# Reading a nanobody interface on a stress-response A/B barrel protein

A lone histidine sits on a loop in a binding site otherwise built from glutamate-rich helical surface and a short stretch of strand. The site belongs to our target, a stress-response A/B barrel domain-containing protein, and the binder is a nanobody.

Target: MTIIHVVLFEFKADTSAEKVTEACEGMLALRNECHHPTSSKPYIKTSSGGVDNSPEGLQGGLTHGFVVEFESAEDRDYYVKKDPAHQKFIKFVGPLVEQVKVVDYEPGKF

Starting nanobody: QVQLVESGGALVQPGGSLRLSCAASGFTSSFGNMRWYRQAPGKEREWVAGIRLSLDETSYEDSVEGRFTISRDDARNTVYLQMNSLKPEDTAVYYCTKEGLSPGTTSLIDYWGQGTQVTVSS

Computed backbone of the complex, before any changes:
């Protein structure tokens, strides 16, 4: 049961470009650093992200988007609740952002 | 511009010690992995040791565990490989790698240094 985890950040206006790059590197590094507690292997199937470039003006201040794919809700739940690499990243990024929006869905369920 | 520079390779007697350095410039040191690889003449490149930077967790290939120790200096964005009890089979070019962003990619890629020669004379 595939879960798509969408994360949108608004970095604070005073966050340096270097810190934004570090945060983006950190978010993408989670694919390699997040290991399943039982298998000790990576469990994030894919991830990607980038800076907003939408022309519609509907960003609401959000500056960057990331998409993370999990093979199961169980893996997503571990990521969100327990994974120590994810928890370290949250602590790093928290002071850098004005807001975060998260939406999770199963493809094809409406 | 991102760059990795290895140093500290030398000629050493069996049983001796060396400390290799891998200095990363143009990167941040907070996330991703840094790793050491080696390649002996006529052999495939092999992983030696690694560190998960976010968790400060180290790992080693079986043949070097207990003899090699990886460590880091975040202020200098540098990783070290302390190599003790060196054997002739440790003779190789040693490379370090670091994960980082590259324009036009959707995930982190590995950047490689040029390597440093370690020779353990019999």
């Amino acid at each position: 049961m595939t879960i798509i985890h969408v994360v949108l950040f608004e970095f604070k206006a005073d966050t340096s470009a270097e810190k934004v790059t570090e945060a983006c590197e950190g978010m993408l590094a989670l694919r390699n650093e997040c290991h399943h507690p039982t298998s000790s292997k990576p469990y994030i199937k894919t991830s990607s992200g980038g800076v907003d470039n939408s022309p519609e003006g509907l960003q609401g201040g959000l500056t960057h988007g990331f998409v993370v794919e999990f093979e199961s809700a169980e893996d997503r739940d571990y990521y969100v609740k327990k994974d120590p690499a994810h928890q370290k990243f949250i602590k790093f990024v928290g002071p850098l952002v004005e807001q975060v929006k998260v939406v999770d869905y199963e493809p094809g369920k409406f | 511009q991102v760059q990795l520079v290895e140093s500290g390779g030398a000629l050493v007697q069996p049983g001796g010690s060396l400390r290799l350095s891998c200095a990363a410039s143009g990167f941040t040191s907070s996330f991703g992995n840094m790793r050491w690889y080696r390649q002996a003449p006529g052999k495939e490149r092999e992983w030696v040791a690694g560190i998960r930077l976010s968790l400060d967790e180290t790992s080693y290939e079986d043949s070097v565990e207990g003899r090699f120790t990886i460590s880091r200096d975040d202020a200098r964005n540098t990783v070290y490989l302390q190599m003790n009890s060196l054997k002739p089979e440790d003779t190789a070019v040693y490379y370090c790698t670091k994960e980082g962003l590259s324009p036009g990619t959707t995930s982190l890629i590995d950047y490689w240094g040029q390597g440093t020669q370690v020779t353990v004379s019999s």

Every structure and binding outcome here is computed rather than measured. Each mutant is compared with the template, the best design so far. Numbering runs sequentially along each chain and follows no antibody scheme.

## F31L

Q: For binding to the target, is the F31L mutant an upgrade or a downgrade?

A: A predicted downgrade. In CDR1, F31 rests against target E22, G26, F89 and F92, and with leucine the nanobody cannot be placed reliably. Leucine is still hydrophobic, but probably cannot replace a broad ring beside two target phenylalanines.

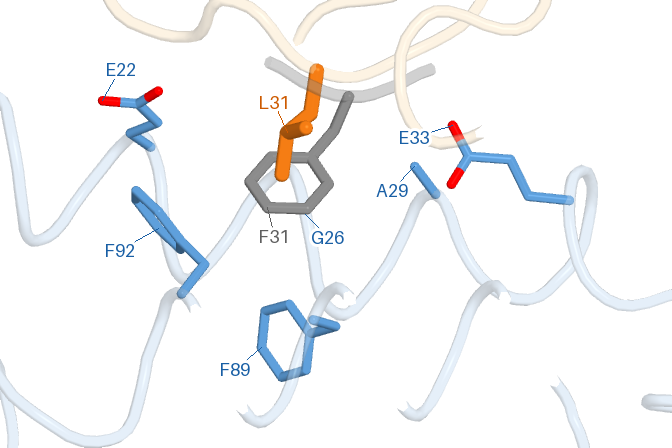
F31L near target E22, G26, F89 and F92, with the old side chain gray, the new one orange and target residues blue. Each close-up shows one of several predicted models, with close polar atoms joined by dashes; the text goes by what most predictions agree on, which may be fewer bonds.

## G100A

Q: Consider G100A for the binder. Is it worth it?

A: Not for binding; no change is expected. Glycine and alanine at this CDR3 position both merely graze target E25. Neighboring contacts shuffle, but the added methyl seems to offer the carboxylate little. Glycine stays.

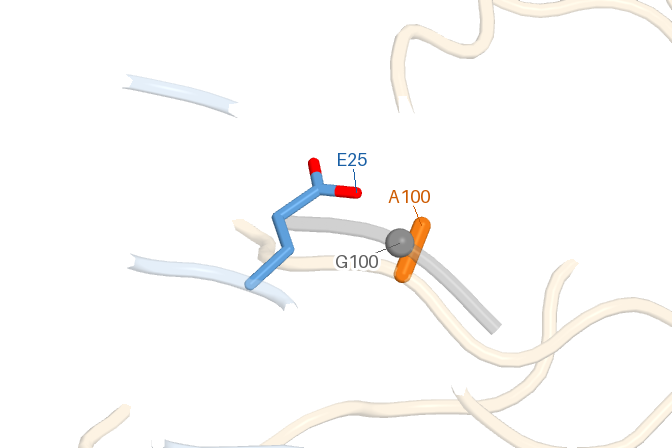
G100A beside target E25.

## T106S

Q: Is the T106S mutant worse at binding than the template?

A: No, it is predicted to be better. In CDR3, T106 only brushes target L28, S47 and S48, whereas serine settles against S48. Losing a methyl may let it approach the strand. Binder L53 also gains a backbone hydrogen bond to target E33. T106S joins the template.

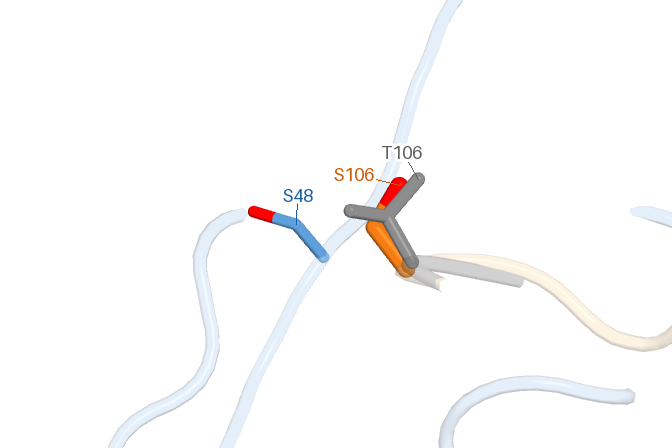
T106S beside target S48.

## L53R

Q: Is L53R an upgrade or a downgrade for binding?

A: A large predicted downgrade. L53 in CDR2 bonds to target E33 through its backbone, and arginine leaves no dependable model of the complex. That contact alone does not explain the loss, but a nearby glutamate evidently does not guarantee a welcome for positive charge.

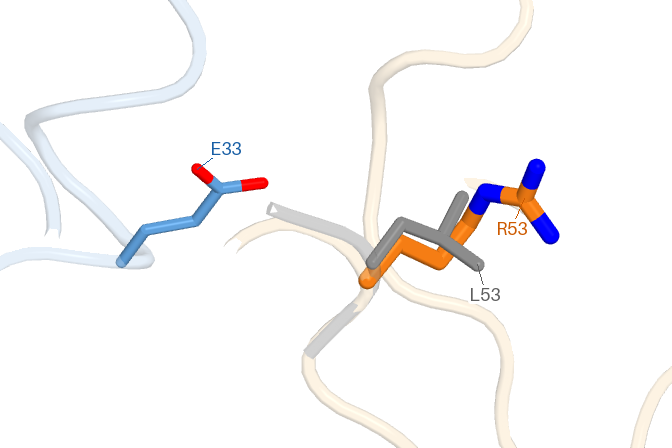
L53R beside target E33.

## S54F

Q: What about S54F: worth making?

A: Probably not; binding is predicted to fall. S54 in CDR2 hydrogen-bonds to target E33 through its side chain, and to E33 and K88 through its backbone. Phenylalanine lies against target A85, K88 and F89 but keeps only the K88 bond. Binder R52 and L53 also lose hydrogen bonds, and binder E99 comes close to the like-charged target E33. The added packing apparently cannot repay these polar costs.

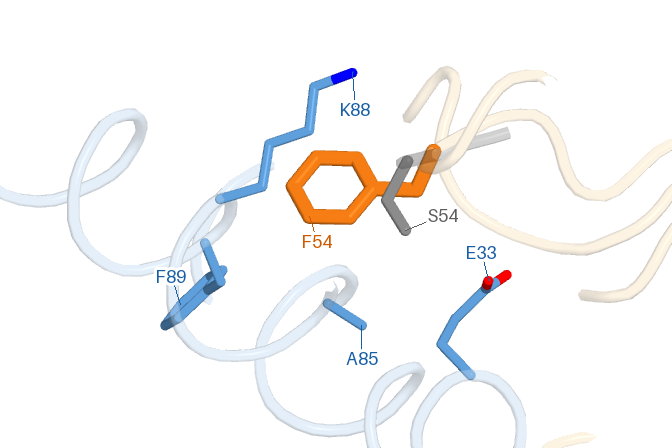
S54F among target E33, A85, K88 and F89.

## T28R

Q: Does T28R bind worse than the template?

A: No, they are predicted to be comparable. T28 in CDR1 touches target E22 and hydrogen-bonds to E25, while arginine only skims E18, E22 and E25. The threonine contacts may be dispensable, or offset by a new contact between binder L101 and target C24. We keep threonine.

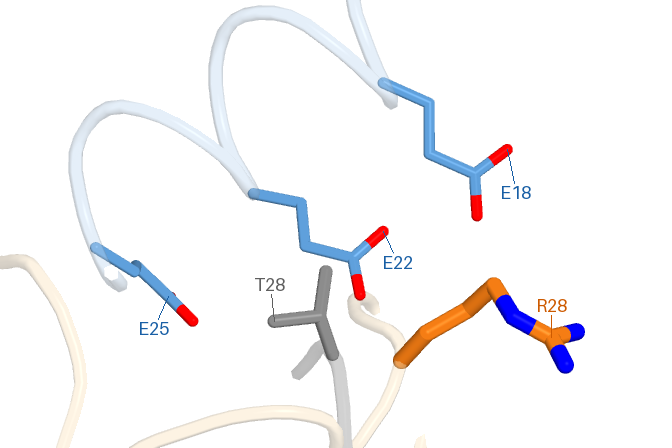
T28R near target E18, E22 and E25.

## S54K

Q: Is the S54K mutant an upgrade or a downgrade?

A: A steep downgrade in predicted binding. Serine's hydrogen bonds to target E33 and K88 give way to an uncertain placement of the whole nanobody. Target K88 may repel lysine, but since phenylalanine also loses, the shared lesson is probably that a small hydroxyl fits best.

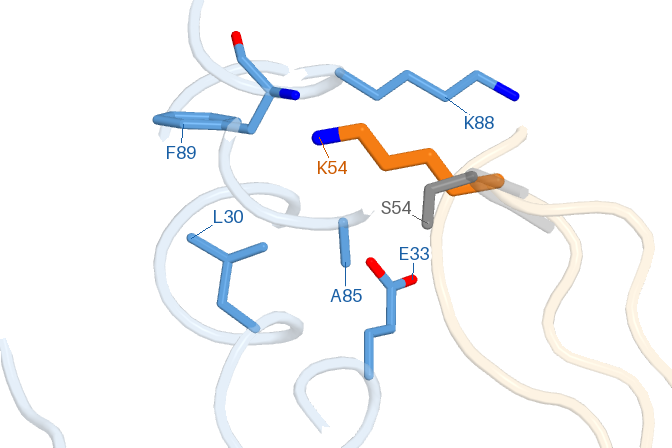
S54K among target E33, A85, K88 and F89.

## E99P

Q: Suppose we make E99P. Is it worth it?

A: Probably not; weaker binding is expected. E99 in CDR3 hydrogen-bonds to target N32, while proline holds no lasting contact. Binder S106 gains a backbone-to-backbone bond with target G49, apparently too little to cover the lost polar group and proline's constraint on the loop.

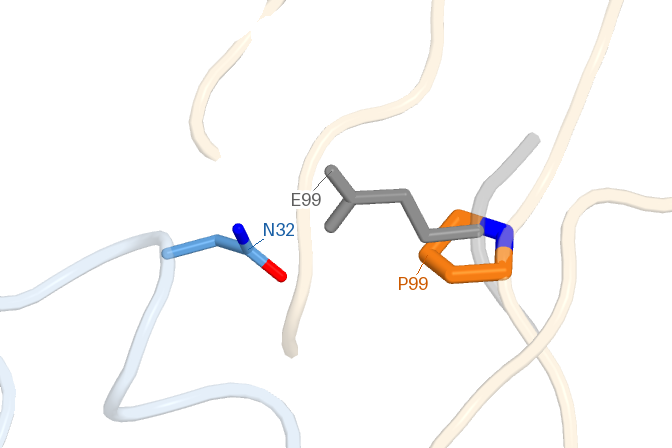
E99P beside target N32.

## R52H

Q: Is R52H worse at binding than the template?

A: Yes, it is predicted to be far worse. R52 in CDR2 hydrogen-bonds to the backbone of target E33, and both bonds to and leans on H35, the target's loop histidine. The mutant yields no trustworthy complex, plausibly because histidine lacks arginine's reach and array of donors.

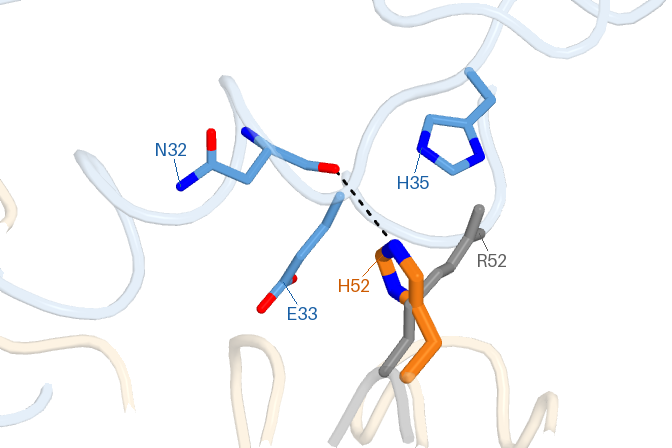
R52H near target N32, E33 and H35.

## F31H

Q: For binding, is F31H an upgrade or a downgrade?

A: A severe predicted downgrade. Phenylalanine's seat against target E22, G26, F89 and F92 gives way to no clear binding mode. Histidine keeps a ring but is polar, so together with leucine it suggests that both shape and hydrophobicity matter.

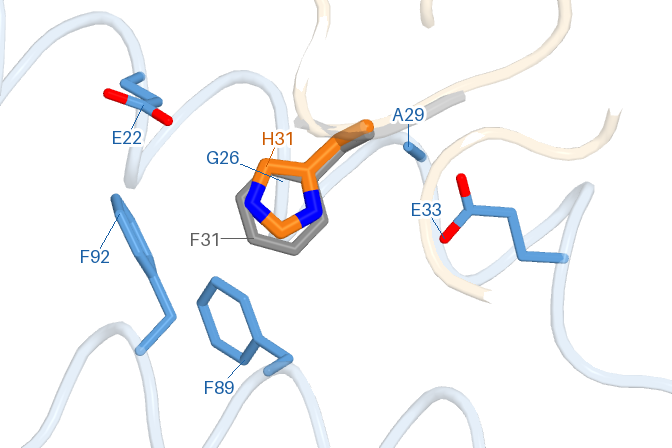
F31H near target E22, G26, F89 and F92.

## L101K

Q: Would L101K be worthwhile?

A: Probably not; binding is predicted to fall sharply. L101 in CDR3 lies against target E25, and with lysine the model finds no convincing arrangement. A salt bridge looks tempting, but leucine may be covering the glutamate's nonpolar stem, where a charge would be costly to bury.

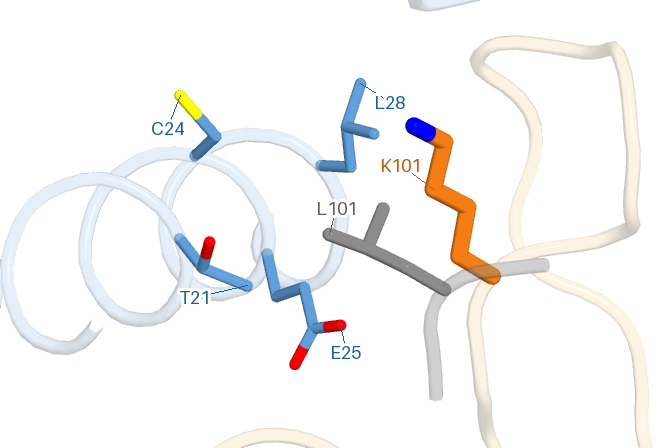
L101K among target T21, C24, E25 and L28.

## N33Y

Q: Is the N33Y mutant a poorer binder than the template?

A: No, the prediction is better. Binder N33 in CDR1 hardly reaches target N32 and E33. Tyrosine presses against both and hydrogen-bonds to target H35, its long ring and hydroxyl seemingly spanning a gap. Binder R52 gains packing with target E33, though binder L53 loses its bond there. N33Y is carried forward.

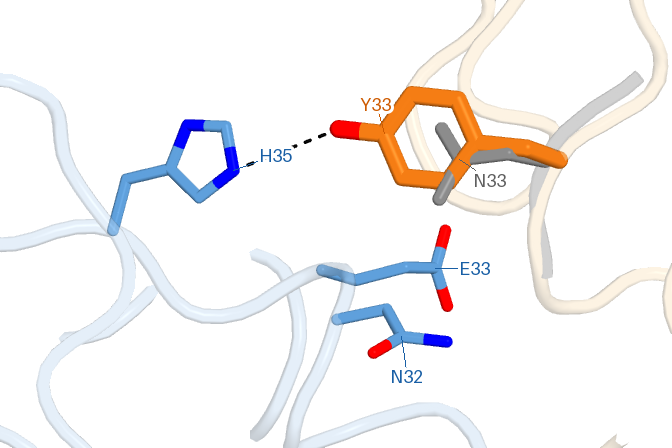
N33Y near target N32, E33 and H35.

## Y33S

Q: Is Y33S an upgrade or a downgrade?

A: A large downgrade in computed binding. Serine keeps none of tyrosine's contacts with target N32, E33 and H35, and binder S106 trades its packing on target S48 for a backbone bond to G49. Like asparagine, serine is probably too short to do tyrosine's job.

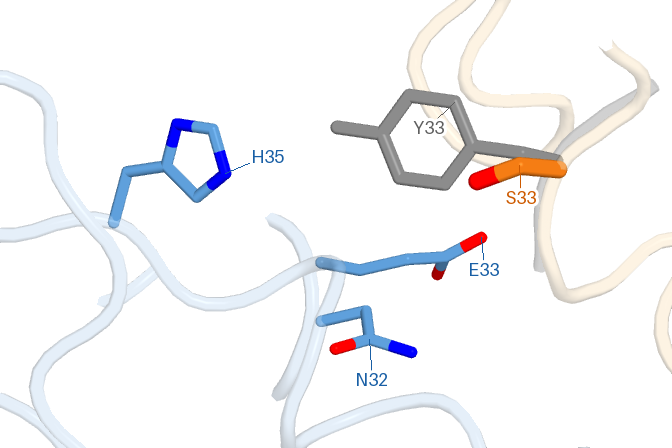
Y33S near target N32, E33 and H35.

## F31G

Q: Now take F31G. Is it worth it?

A: Probably not; a large loss of binding is predicted. Glycine removes the side chain that meets target E22, G26, F89 and F92, and no credible complex emerges. This fits the idea that the ring is an anchor.

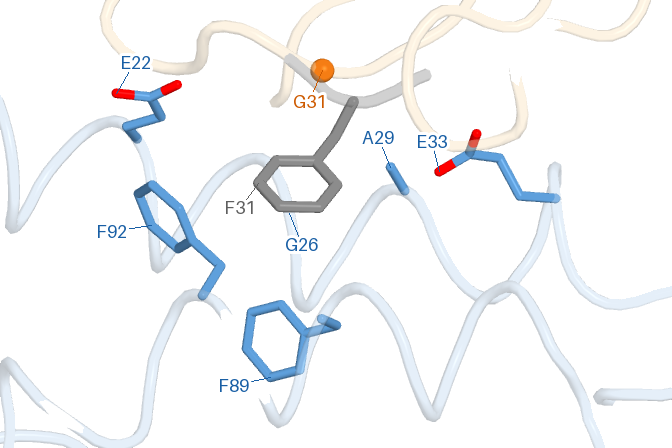
F31G, laid onto the template's pose, near target E22, G26, F89 and F92.

## G100S

Q: Does G100S bind worse than the template?

A: No, it is expected to bind better. Where glycine scarcely meets target E25, serine hydrogen-bonds to it. Binder F27 also gains contact with target T21 and E22, and binder S29 with E22. Alanine makes no difference on an earlier template, so the hydroxyl is the likely cause. G100S enters the template.

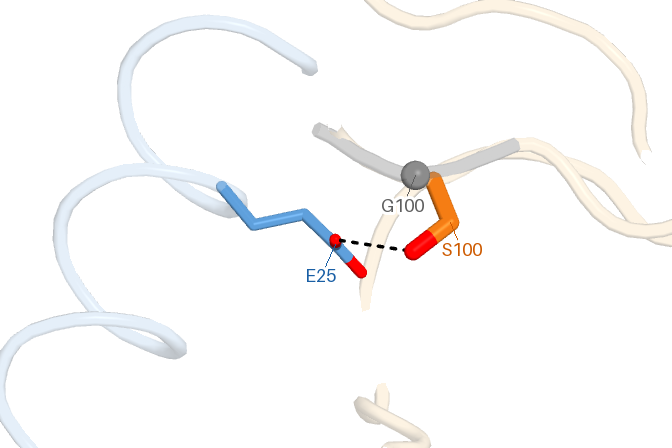
G100S beside target E25.

## G32T

Q: Is the G32T mutant an upgrade or a downgrade?

A: A major predicted downgrade. G32 in CDR1 makes a backbone hydrogen bond to target E33, and threonine leaves the nanobody's position unresolved. A branched side chain may crowd this close approach or reshape the loop.

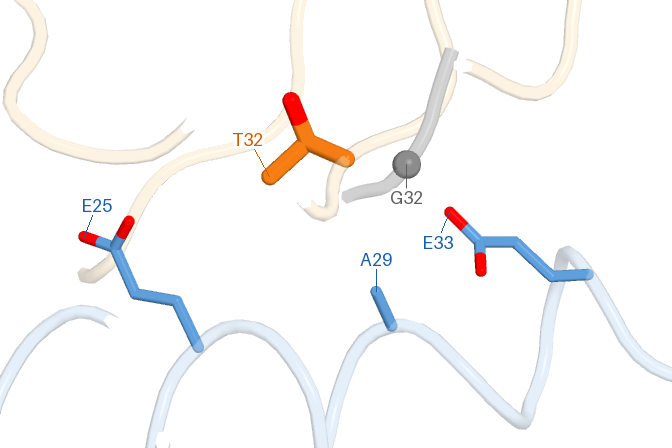
G32T near target E25, A29 and E33.

## N33Y + T106S + G100S

The best design overall carries these three mutations. Its predicted binding is far better than that of the start, and its interface is modelled with confidence.

Final nanobody: QVQLVESGGALVQPGGSLRLSCAASGFTSSFGYMRWYRQAPGKEREWVAGIRLSLDETSYEDSVEGRFTISRDDARNTVYLQMNSLKPEDTAVYYCTKESLSPGTSSLIDYWGQGTQVTVSS

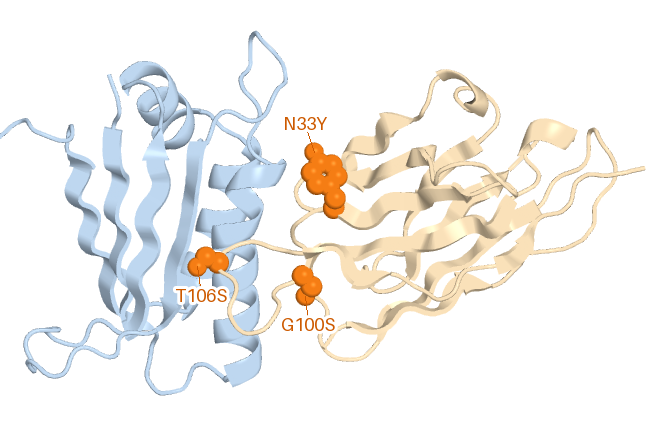
The whole final complex, with the target pale blue, the binder pale orange and the N33Y + T106S + G100S side chains as orange spheres.

## What this target wants

The predictions favor a hydrophobic aromatic anchor, binder F31, against target G26, F89 and F92. Leucines add packing around it: binder L55 on target P84 and A85, binder L101 on target C24 and E25, and binder L108 on target E25, L28 and A29. Of these leucines, only L101 is tested by mutation.

Around target N32, E33 and H35, they favor hydrogen-bonding groups of matching length. The binder supplies long side chains at Y33 and R52, a carboxylate at E99, a small hydroxyl at S54 and bare backbone at G32. Serine also suits binder positions 100 and 106, facing target E25 and S48 respectively.

They disfavor shrinking binder F31, Y33 or R52, enlarging G32 or S54, and putting proline at 99. Nor do they reward adding positive charge simply because the site is acidic: it brings no predicted gain at binder position 28, and large predicted losses at 53, 54 and 101.